# Shaping a nanobody against a Bacteroidota DDE-type integrase

A valine sits at the heart of this binding site, just past the end of a strand, offering both a hydrophobic side chain and a backbone free to hydrogen-bond. It belongs to our target, a DDE-type integrase/transposase/recombinase from Bacteroidota, possibly a single domain of it. The binder is a 125-residue nanobody. All structures and binding outcomes here are computed, not measured.

Target sequence: MDIERPDSVWVSDITYVGTRTNPSYLALVTDAYSKKIVGYNVSTSLSVDGSLKALKMALNNRKQRQYPLIHHSDRGLQYCSNDYQKLLNDNDITPSRTPTKIQ

Starting nanobody: EVQLVESGGGLVEAGGSLRLSCVASGLTSRLLFMAWFRQVPGQEREFVSHIIVINNQAYYADSVKGRFTISRDNAKNAMYLQMNELKPDDTAVYYCAAPSRPVLSASYAREYDFWGQGTQVTVSS

A model of the two together, with the target as the first chain:
Amino acid sequence: MDIERPDSVWVSDITYVGTRTNPSYLALVTDAYSKKIVGYNVSTSLSVDGSLKALKMALNNRKQRQYPLIHHSDRGLQYCSNDYQKLLNDNDITPSRTPTKIQ
Amino acid sequence: EVQLVESGGGLVEAGGSLRLSCVASGLTSRLLFMAWFRQVPGQEREFVSHIIVINNQAYYADSVKGRFTISRDNAKNAMYLQMNELKPDDTAVYYCAAPSRPVLSASYAREYDFWGQGTQVTVSS
Repeated sequence: MDIERPDSVWVSDITYVGTRTNPSYLALVTDAYSKKIVGYNVSTSLSVDGSLKALKMALNNRKQRQYPLIHHSDRGLQYCSNDYQKLLNDNDITPSRTPTKIQ
Repeated sequence: EVQLVESGGGLVEAGGSLRLSCVASGLTSRLLFMAWFRQVPGQEREFVSHIIVINNQAYYADSVKGRFTISRDNAKNAMYLQMNELKPDDTAVYYCAAPSRPVLSASYAREYDFWGQGTQVTVSS
């Protein structure tokens, strides 16, 4: 799929930004075309609440709804949660995930 | 792309202070983190500190916590490292770094795509 404009594909990921004595996680929603962060949250835990807050920020910043929007994630069980999926569906966003290999 | 230029290194006596600067130019609106790493010849680059660009939240390696302070001036696209209570063990080339994309960990040097030329800090006993 060619990405020709903002708000066509969003990519979500979680980055460990903490240190051994100060654990911290940054949940990001990034626009694949512009490369801008459209939503973020910093939290001390990997709970889905951090990912939900980042997505809600991105939704509040969304400029257009005329074209389909795909939300893609490569990692994170947070993005598989019922709450996260419901928020995507309620906003007409198509989820996309890289299949997770089971060991 | 992003270009990074460090300055402010030099020679200082143990217990002294230095302030390093890093100025970013180019496509800076896409920066996620800015970080300081340091390197002694023959060793791998060591994480010193990083700052999250969007909210200026700062993180430090244990070896510098309490002595070093990272900060940013958003208007100048500049990052600073205030180094106090310097020790001979702080002697290294200091590098400013930034990633091009979201990374697994902000403390891993291999995750960073943009690097400055480095500035030498030498702490004499």

That valine is target V17, and the binder surrounds it with F33, H50, I52, Y59 and A106. The binder's CDR3 loop runs alongside target T15 and Y16, making hydrogen bonds through its backbone. CDR1 reaches target K35 and I37, while I54 and N55 in CDR2 rest on target Y40. Each mutant is built on the best design so far, the incumbent, and compared with it.

1. Is the H50Y+I54Y+Y59H+S105I mutant a stronger binder than the starting design? No, it is predicted to be far weaker. Originally, binder H50 and Y59 hydrogen-bond to the target's V17 backbone and S24 respectively, I54 lies against target I37 and Y40, and S105 meets target Y16. The mutant cannot be placed reliably. The bulky new tyrosines may crowd the interface, but no swap can be singled out.

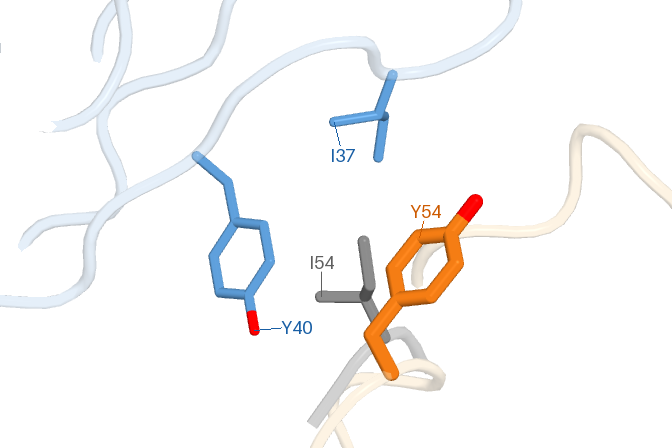
I54Y laid onto the earlier pose near target I37 and Y40, with the old side chain gray, the new one orange and target residues blue. The close-ups each come from a single predicted structure, whose polar contacts are dashed; the text counts only contacts that most of the models share.

2. Does R30K+P102R+V103Y+L104I make the nanobody less effective at binding? Yes, far less effective in the prediction. The swaps alter binder R30, which bonds to the target's S34 backbone, and the CDR3 stretch that meets target L28, T15 and Y16. No dependable binding arrangement emerges. Replacing a rigid proline and adding bulk could reshape that loop.

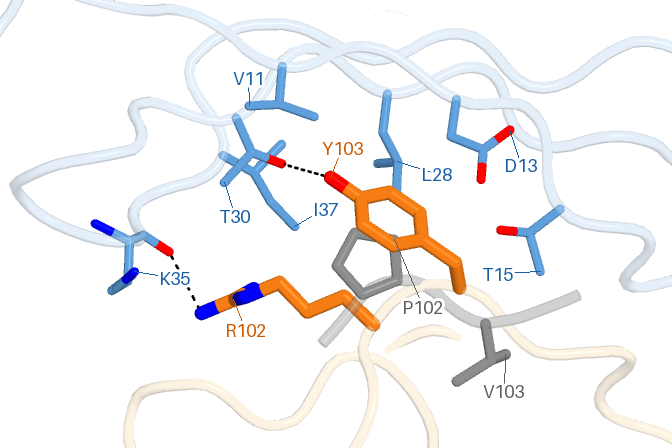
P102R and V103Y with target residues including D13, T15 and L28.

3. Does L32F undermine what the incumbent already does well? No, predicted binding keeps pace. The larger ring retains leucine's contact with target I37 and reaches target T30, while binder R30 loses its bond to the target's S34 backbone. Gain and loss may cancel, and the starting design stays.

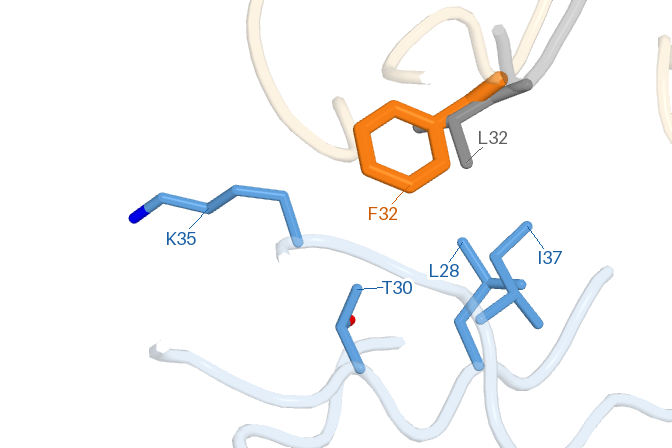
L32F beside target L28, T30, K35 and I37.

4. Does Y59I compromise recognition of the target? Yes, modelled recognition suffers badly. The tyrosine covers target V17, G18 and S24 and hydrogen-bonds to S24. With isoleucine, the nanobody finds no convincing position, suggesting that a branched hydrocarbon is a poor substitute for this broad, flat ring.

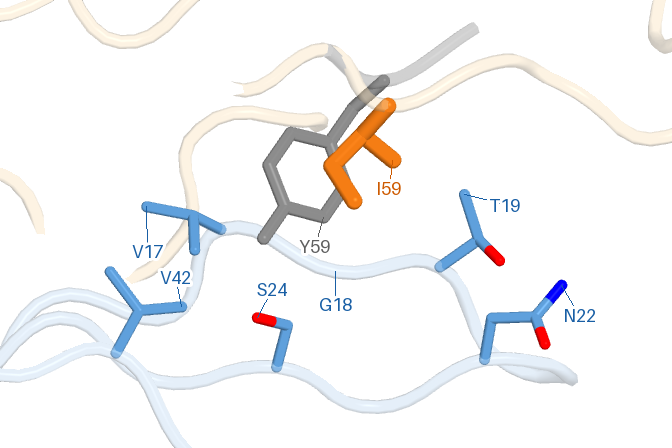
Y59I near target V17, G18 and S24.

5. Is L32F+P102S+V103P+L104K a help, a hindrance or neither? A help to predicted binding, and this mutant becomes the incumbent. Binder position 102 trades contact with target L28 for a hydrogen bond to target T15. The new P103 keeps the backbone bond to that threonine and also nestles against it, while K104 preserves the backbone pairing with target Y16. Binder F32 stays on target I37, and R30 again loses its bond to target S34. Since L32F alone is neutral, the CDR3 swaps probably contribute.

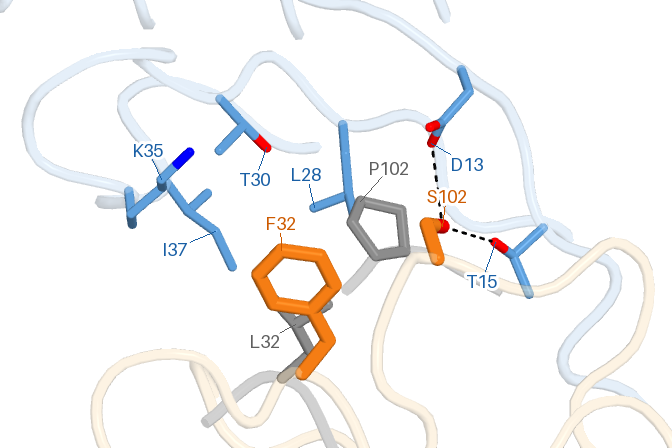
P102S and L32F with target residues including T15, L28 and I37.

6. Does I54Q+N55D+S102M bind more strongly than the incumbent? No, it is expected to bind far more weakly, and its placement is uncertain. Binder I54 and N55 normally lie on target Y40, with I54 also reaching I37. A more polar, charged pair may suit that surface poorly. Methionine also lacks the hydroxyl that binder S102 can offer target T15.

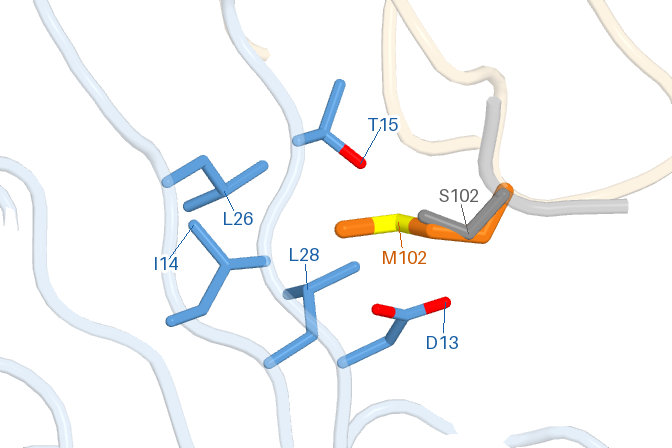
S102M near target D13, T15, L26 and L28.

7. Does F32Y+Y59H+A106T leave the binder less effective? Yes, computed binding is weaker, despite new hydrogen bonds from binder Y32, H59 and T106 to the target backbone at K35, V17 and Y16 respectively. Meanwhile, binder H50 loses its own bond to target V17, and the smaller ring at 59 no longer covers target G18. Extra hydrogen bonds may not repay the lost fit.

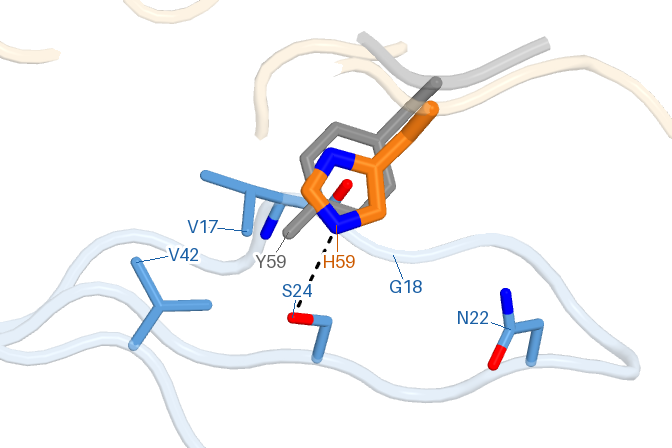
Y59H beside target V17, G18 and S24.

8. Does N55V undercut the incumbent's hold on the target? No, it keeps pace in the prediction. Valine leans on target Y40 as asparagine does, so this contact appears not to need the amide. With no clear gain, the binder keeps N55.

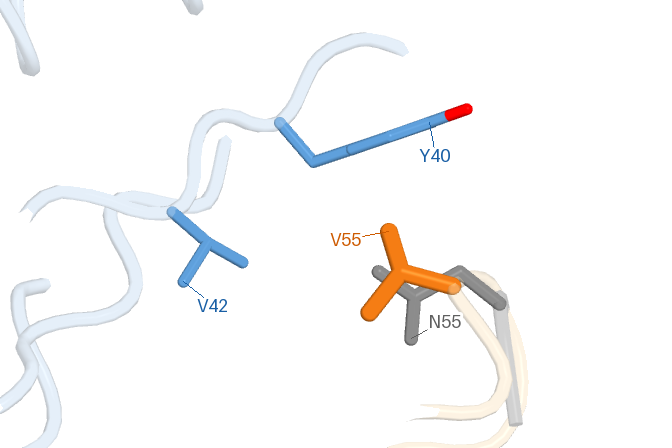
N55V next to target Y40 and V42.

9. Does Y59T compromise recognition? Yes, predicted recognition is worse. Threonine bonds to the target's V17 backbone but gives up tyrosine's coverage of target V17, G18 and S24, along with the S24 bond. Binder N55 also slips off target Y40. A small polar residue seems unable to replace the ring's surface.

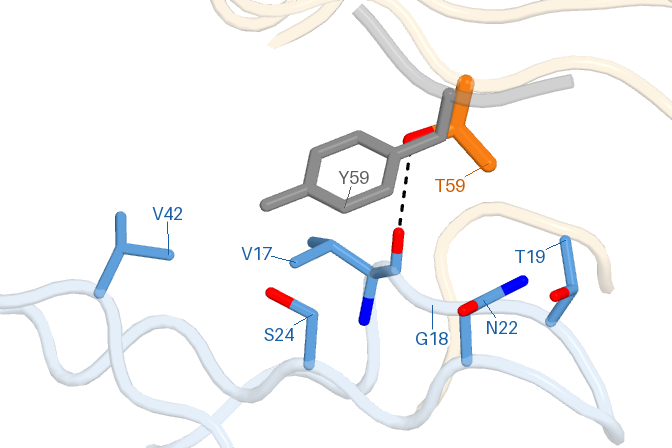
Y59T with target residues including V17, G18 and S24.

10. What is the verdict on R30K+F33W+N55T+S102R: help, hindrance or neither? A large hindrance, as modelled. Binder R102 looks attractive, forming a salt bridge with target D13 and a hydrogen bond to target T30, and T55 stays on target Y40. But binder K30 lets go of target K35, and W33 loses the central V17. Those losses may outweigh the gains, and a salt bridge alone does not guarantee improvement.

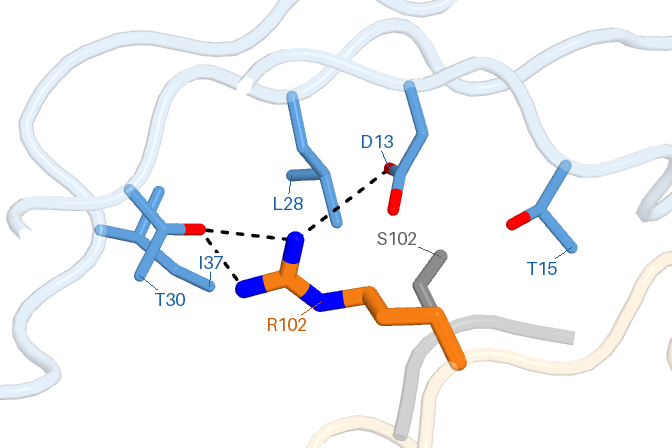
S102R near target D13, L28 and T30.

11. Is the P103L mutant a stronger binder than the incumbent? No, the two are predicted to be about equivalent, so proline stays. Leucine keeps the backbone bond to target T15, though proline's snug contact there disappears, as does the bond from binder S102. Neither lost interaction seems essential.

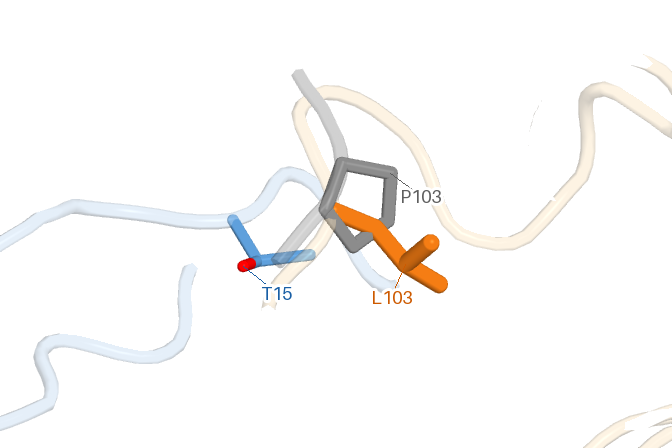
P103L beside target T15.

12. Does R30N+P103V+K104V render the binder less effective? Yes, its expected binding is weaker. Binder N30 still touches target K35, and the valines preserve the backbone bonds to target T15 and Y16. The proline's packing and the binder's S102 bond to T15 vanish, but P103L sheds both without penalty, so the contacts leave this decline unexplained.

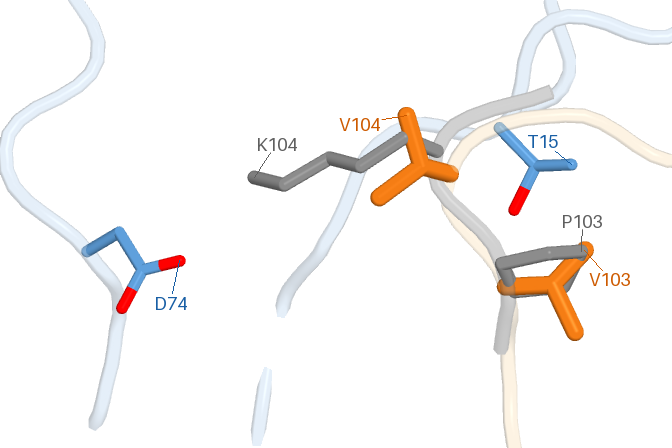
K104V and P103V with target T15 and D74.

13. Does F33I+I52V+P103G undermine the incumbent's strengths? Yes, severely, according to the prediction. Every swap shrinks a side chain. Binder I33 loses target T15, V52 loses target L26, and G103 retains only its backbone bond to T15. Binder N55 also leaves target Y40, and S102 loses its T15 bond. The likely cost is a hollower hydrophobic core, perhaps compounded by glycine's flexibility.

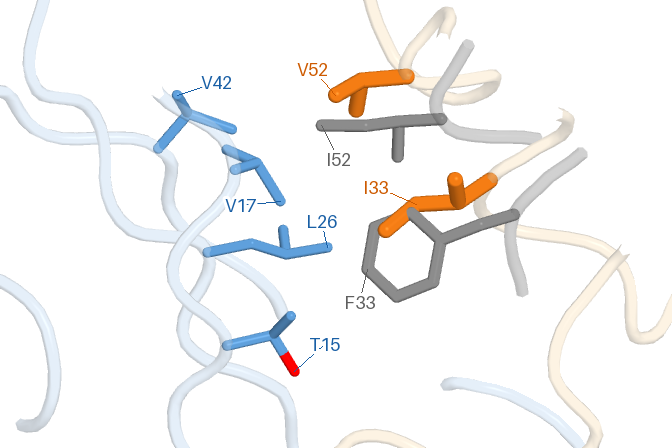
F33I and I52V around target T15, V17, L26 and V42.

14. Does Y59F impair recognition of the target? No, modelled recognition is essentially unaffected, and Y59 is retained. Phenylalanine still lies on target V17 and S24, although the S24 hydrogen bond and G18 contact go, and binder I52 leaves target V17. Set beside isoleucine and threonine, this suggests that the six-membered ring matters more than its hydroxyl.

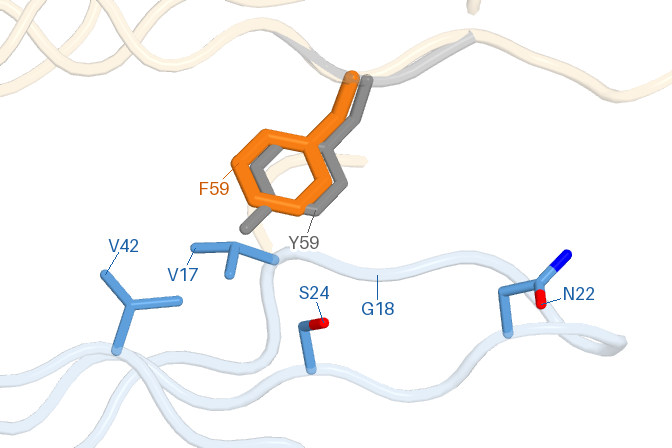
Y59F near target V17, G18 and S24.

15. Does F32K+S107L+Y108R help binding, hinder it or do neither? It is predicted to help, and this mutant takes over as incumbent. Binder K32 lays its long side chain across target L28 and I37 and hydrogen-bonds to target T30. L107 reaches target Y16, where serine had no lasting contact. Binder position 108 stays off the target, and S102 loses its bond to target T15. Broader packing is a plausible reason, though no swap is isolated.

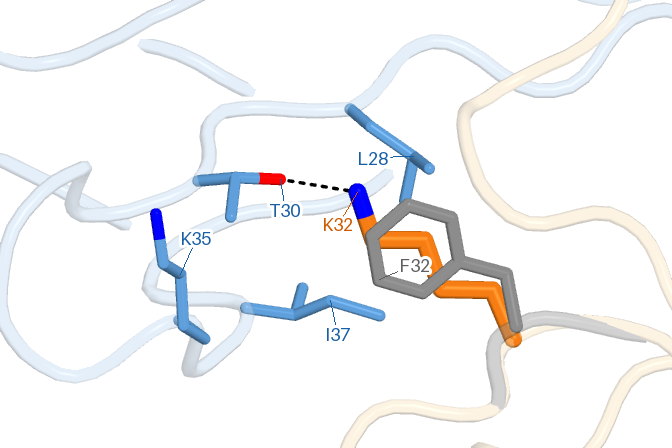
F32K among target L28, T30, K35 and I37.

16. Is the I54R mutant stronger than the incumbent? No, it is computed to be far weaker. Isoleucine sits against the ring of target Y40, whereas the arginine mutant has no trustworthy bound structure. This lone swap suggests that the patch prefers a compact hydrophobic group to a long, charged one.

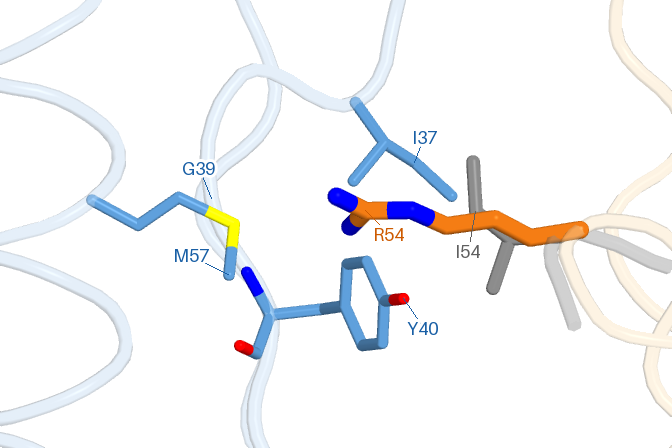
I54R laid onto the earlier pose near target I37, G39, Y40 and M57.

17. Does P99V make the binder less effective? No, it is predicted to be more effective and becomes the incumbent. Neither residue at 99 touches the target consistently, so the effect appears indirect. Binder L107 gains contact with target T19, while K32 loses its bond to target T30. Removing proline's backbone constraint may let CDR3 settle more comfortably.

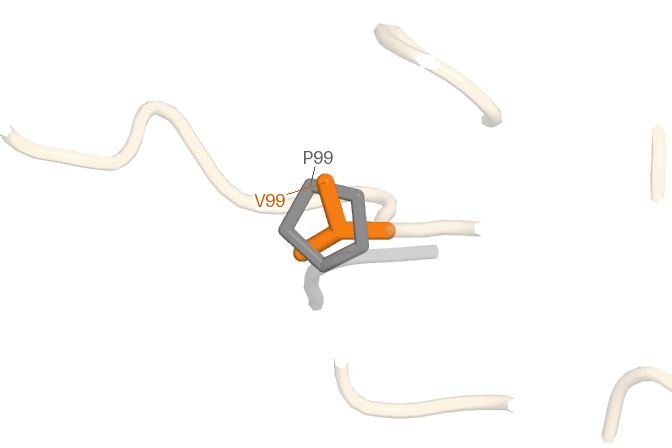
P99V, with no target residue close enough to be drawn.

18. Does Y59Q+K104T+S105I+L107V erode what the incumbent does well? Yes, predicted binding declines. Binder T104 and I105 maintain their contacts with target Y16. However, Q59 abandons target V17 and S24 while bonding to N22, and V107 only grazes target G18 and T19, where leucine covers V17 through T19. Thinner coverage of this target loop is a reasonable explanation, despite new contacts from binder Q57 and D62.

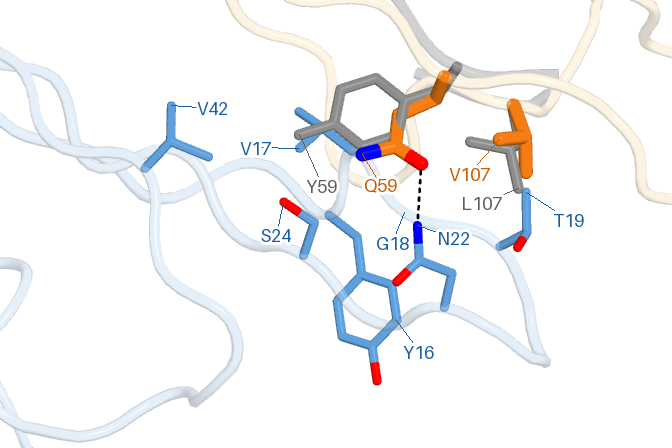
Y59Q and L107V with target residues including V17, G18, T19, N22 and S24.

19. Does N55R+Q57E+P103L+L107R compromise recognition? Yes, modelled recognition falls sharply, with no reliable placement. Charges replace binder N55 on target Y40, Q57 at the fringe of target V42, and L107 over target V17 through T19. P103L alone is neutral in an earlier incumbent, so suspicion falls on bringing charges to these largely nonpolar contacts.

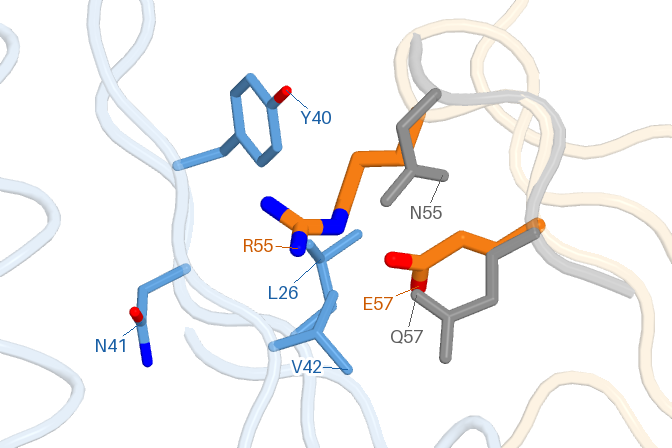
N55R and Q57E laid onto the earlier pose near target L26, Y40, N41 and V42.

The best design overall is mutant 17, predicted to bind far better than the starting nanobody. Relative to that start, it carries L32K+P99V+P102S+V103P+L104K+S107L+Y108R.

Final sequence: EVQLVESGGGLVEAGGSLRLSCVASGLTSRLKFMAWFRQVPGQEREFVSHIIVINNQAYYADSVKGRFTISRDNAKNAMYLQMNELKPDDTAVYYCAAVSRSPKSALRAREYDFWGQGTQVTVSS

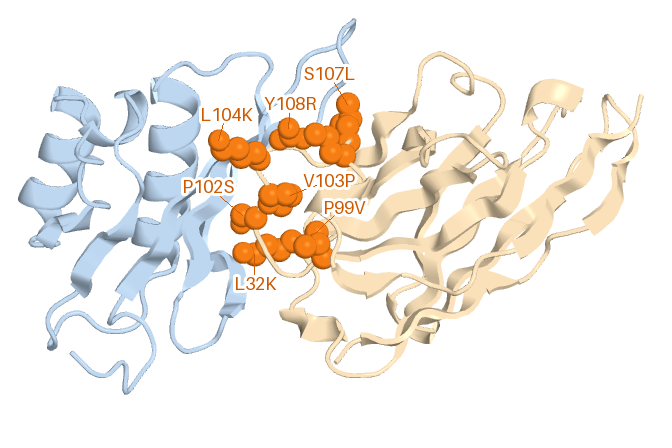
The whole final complex, with the target pale blue, the binder pale orange and side chains that differ from the start as orange spheres.

So what does this target want from a binder? The predictions favor a well-filled, largely hydrophobic cup around target V17, built from binder F33, H50, I52, Y59 and A106, with L107 extending over target G18 and T19. Binder position 59 does best with tyrosine or phenylalanine. Against target Y40, the predictions favor hydrophobic I54, while its neighbor at 55 accepts asparagine or valine. Binder position 32 offers hydrocarbon surface to target I37, which even lysine can supply.

Along target T15 and Y16, the favored designs keep backbone hydrogen bonds from binder positions 103, 104 and 106. Proline or leucine serves at 103, a small serine at 102 ends up bonded to target D13, and valine is preferred to proline at 99, away from the interface. The predictions discourage shrinking the central side chains together, removing the ring at 59 and putting charge against target Y40. Long side chains at 102 also appear only in poorly faring mutants, though always alongside other swaps. Across these models, a new hydrogen bond or salt bridge is a poor trade for lost packing around target V17.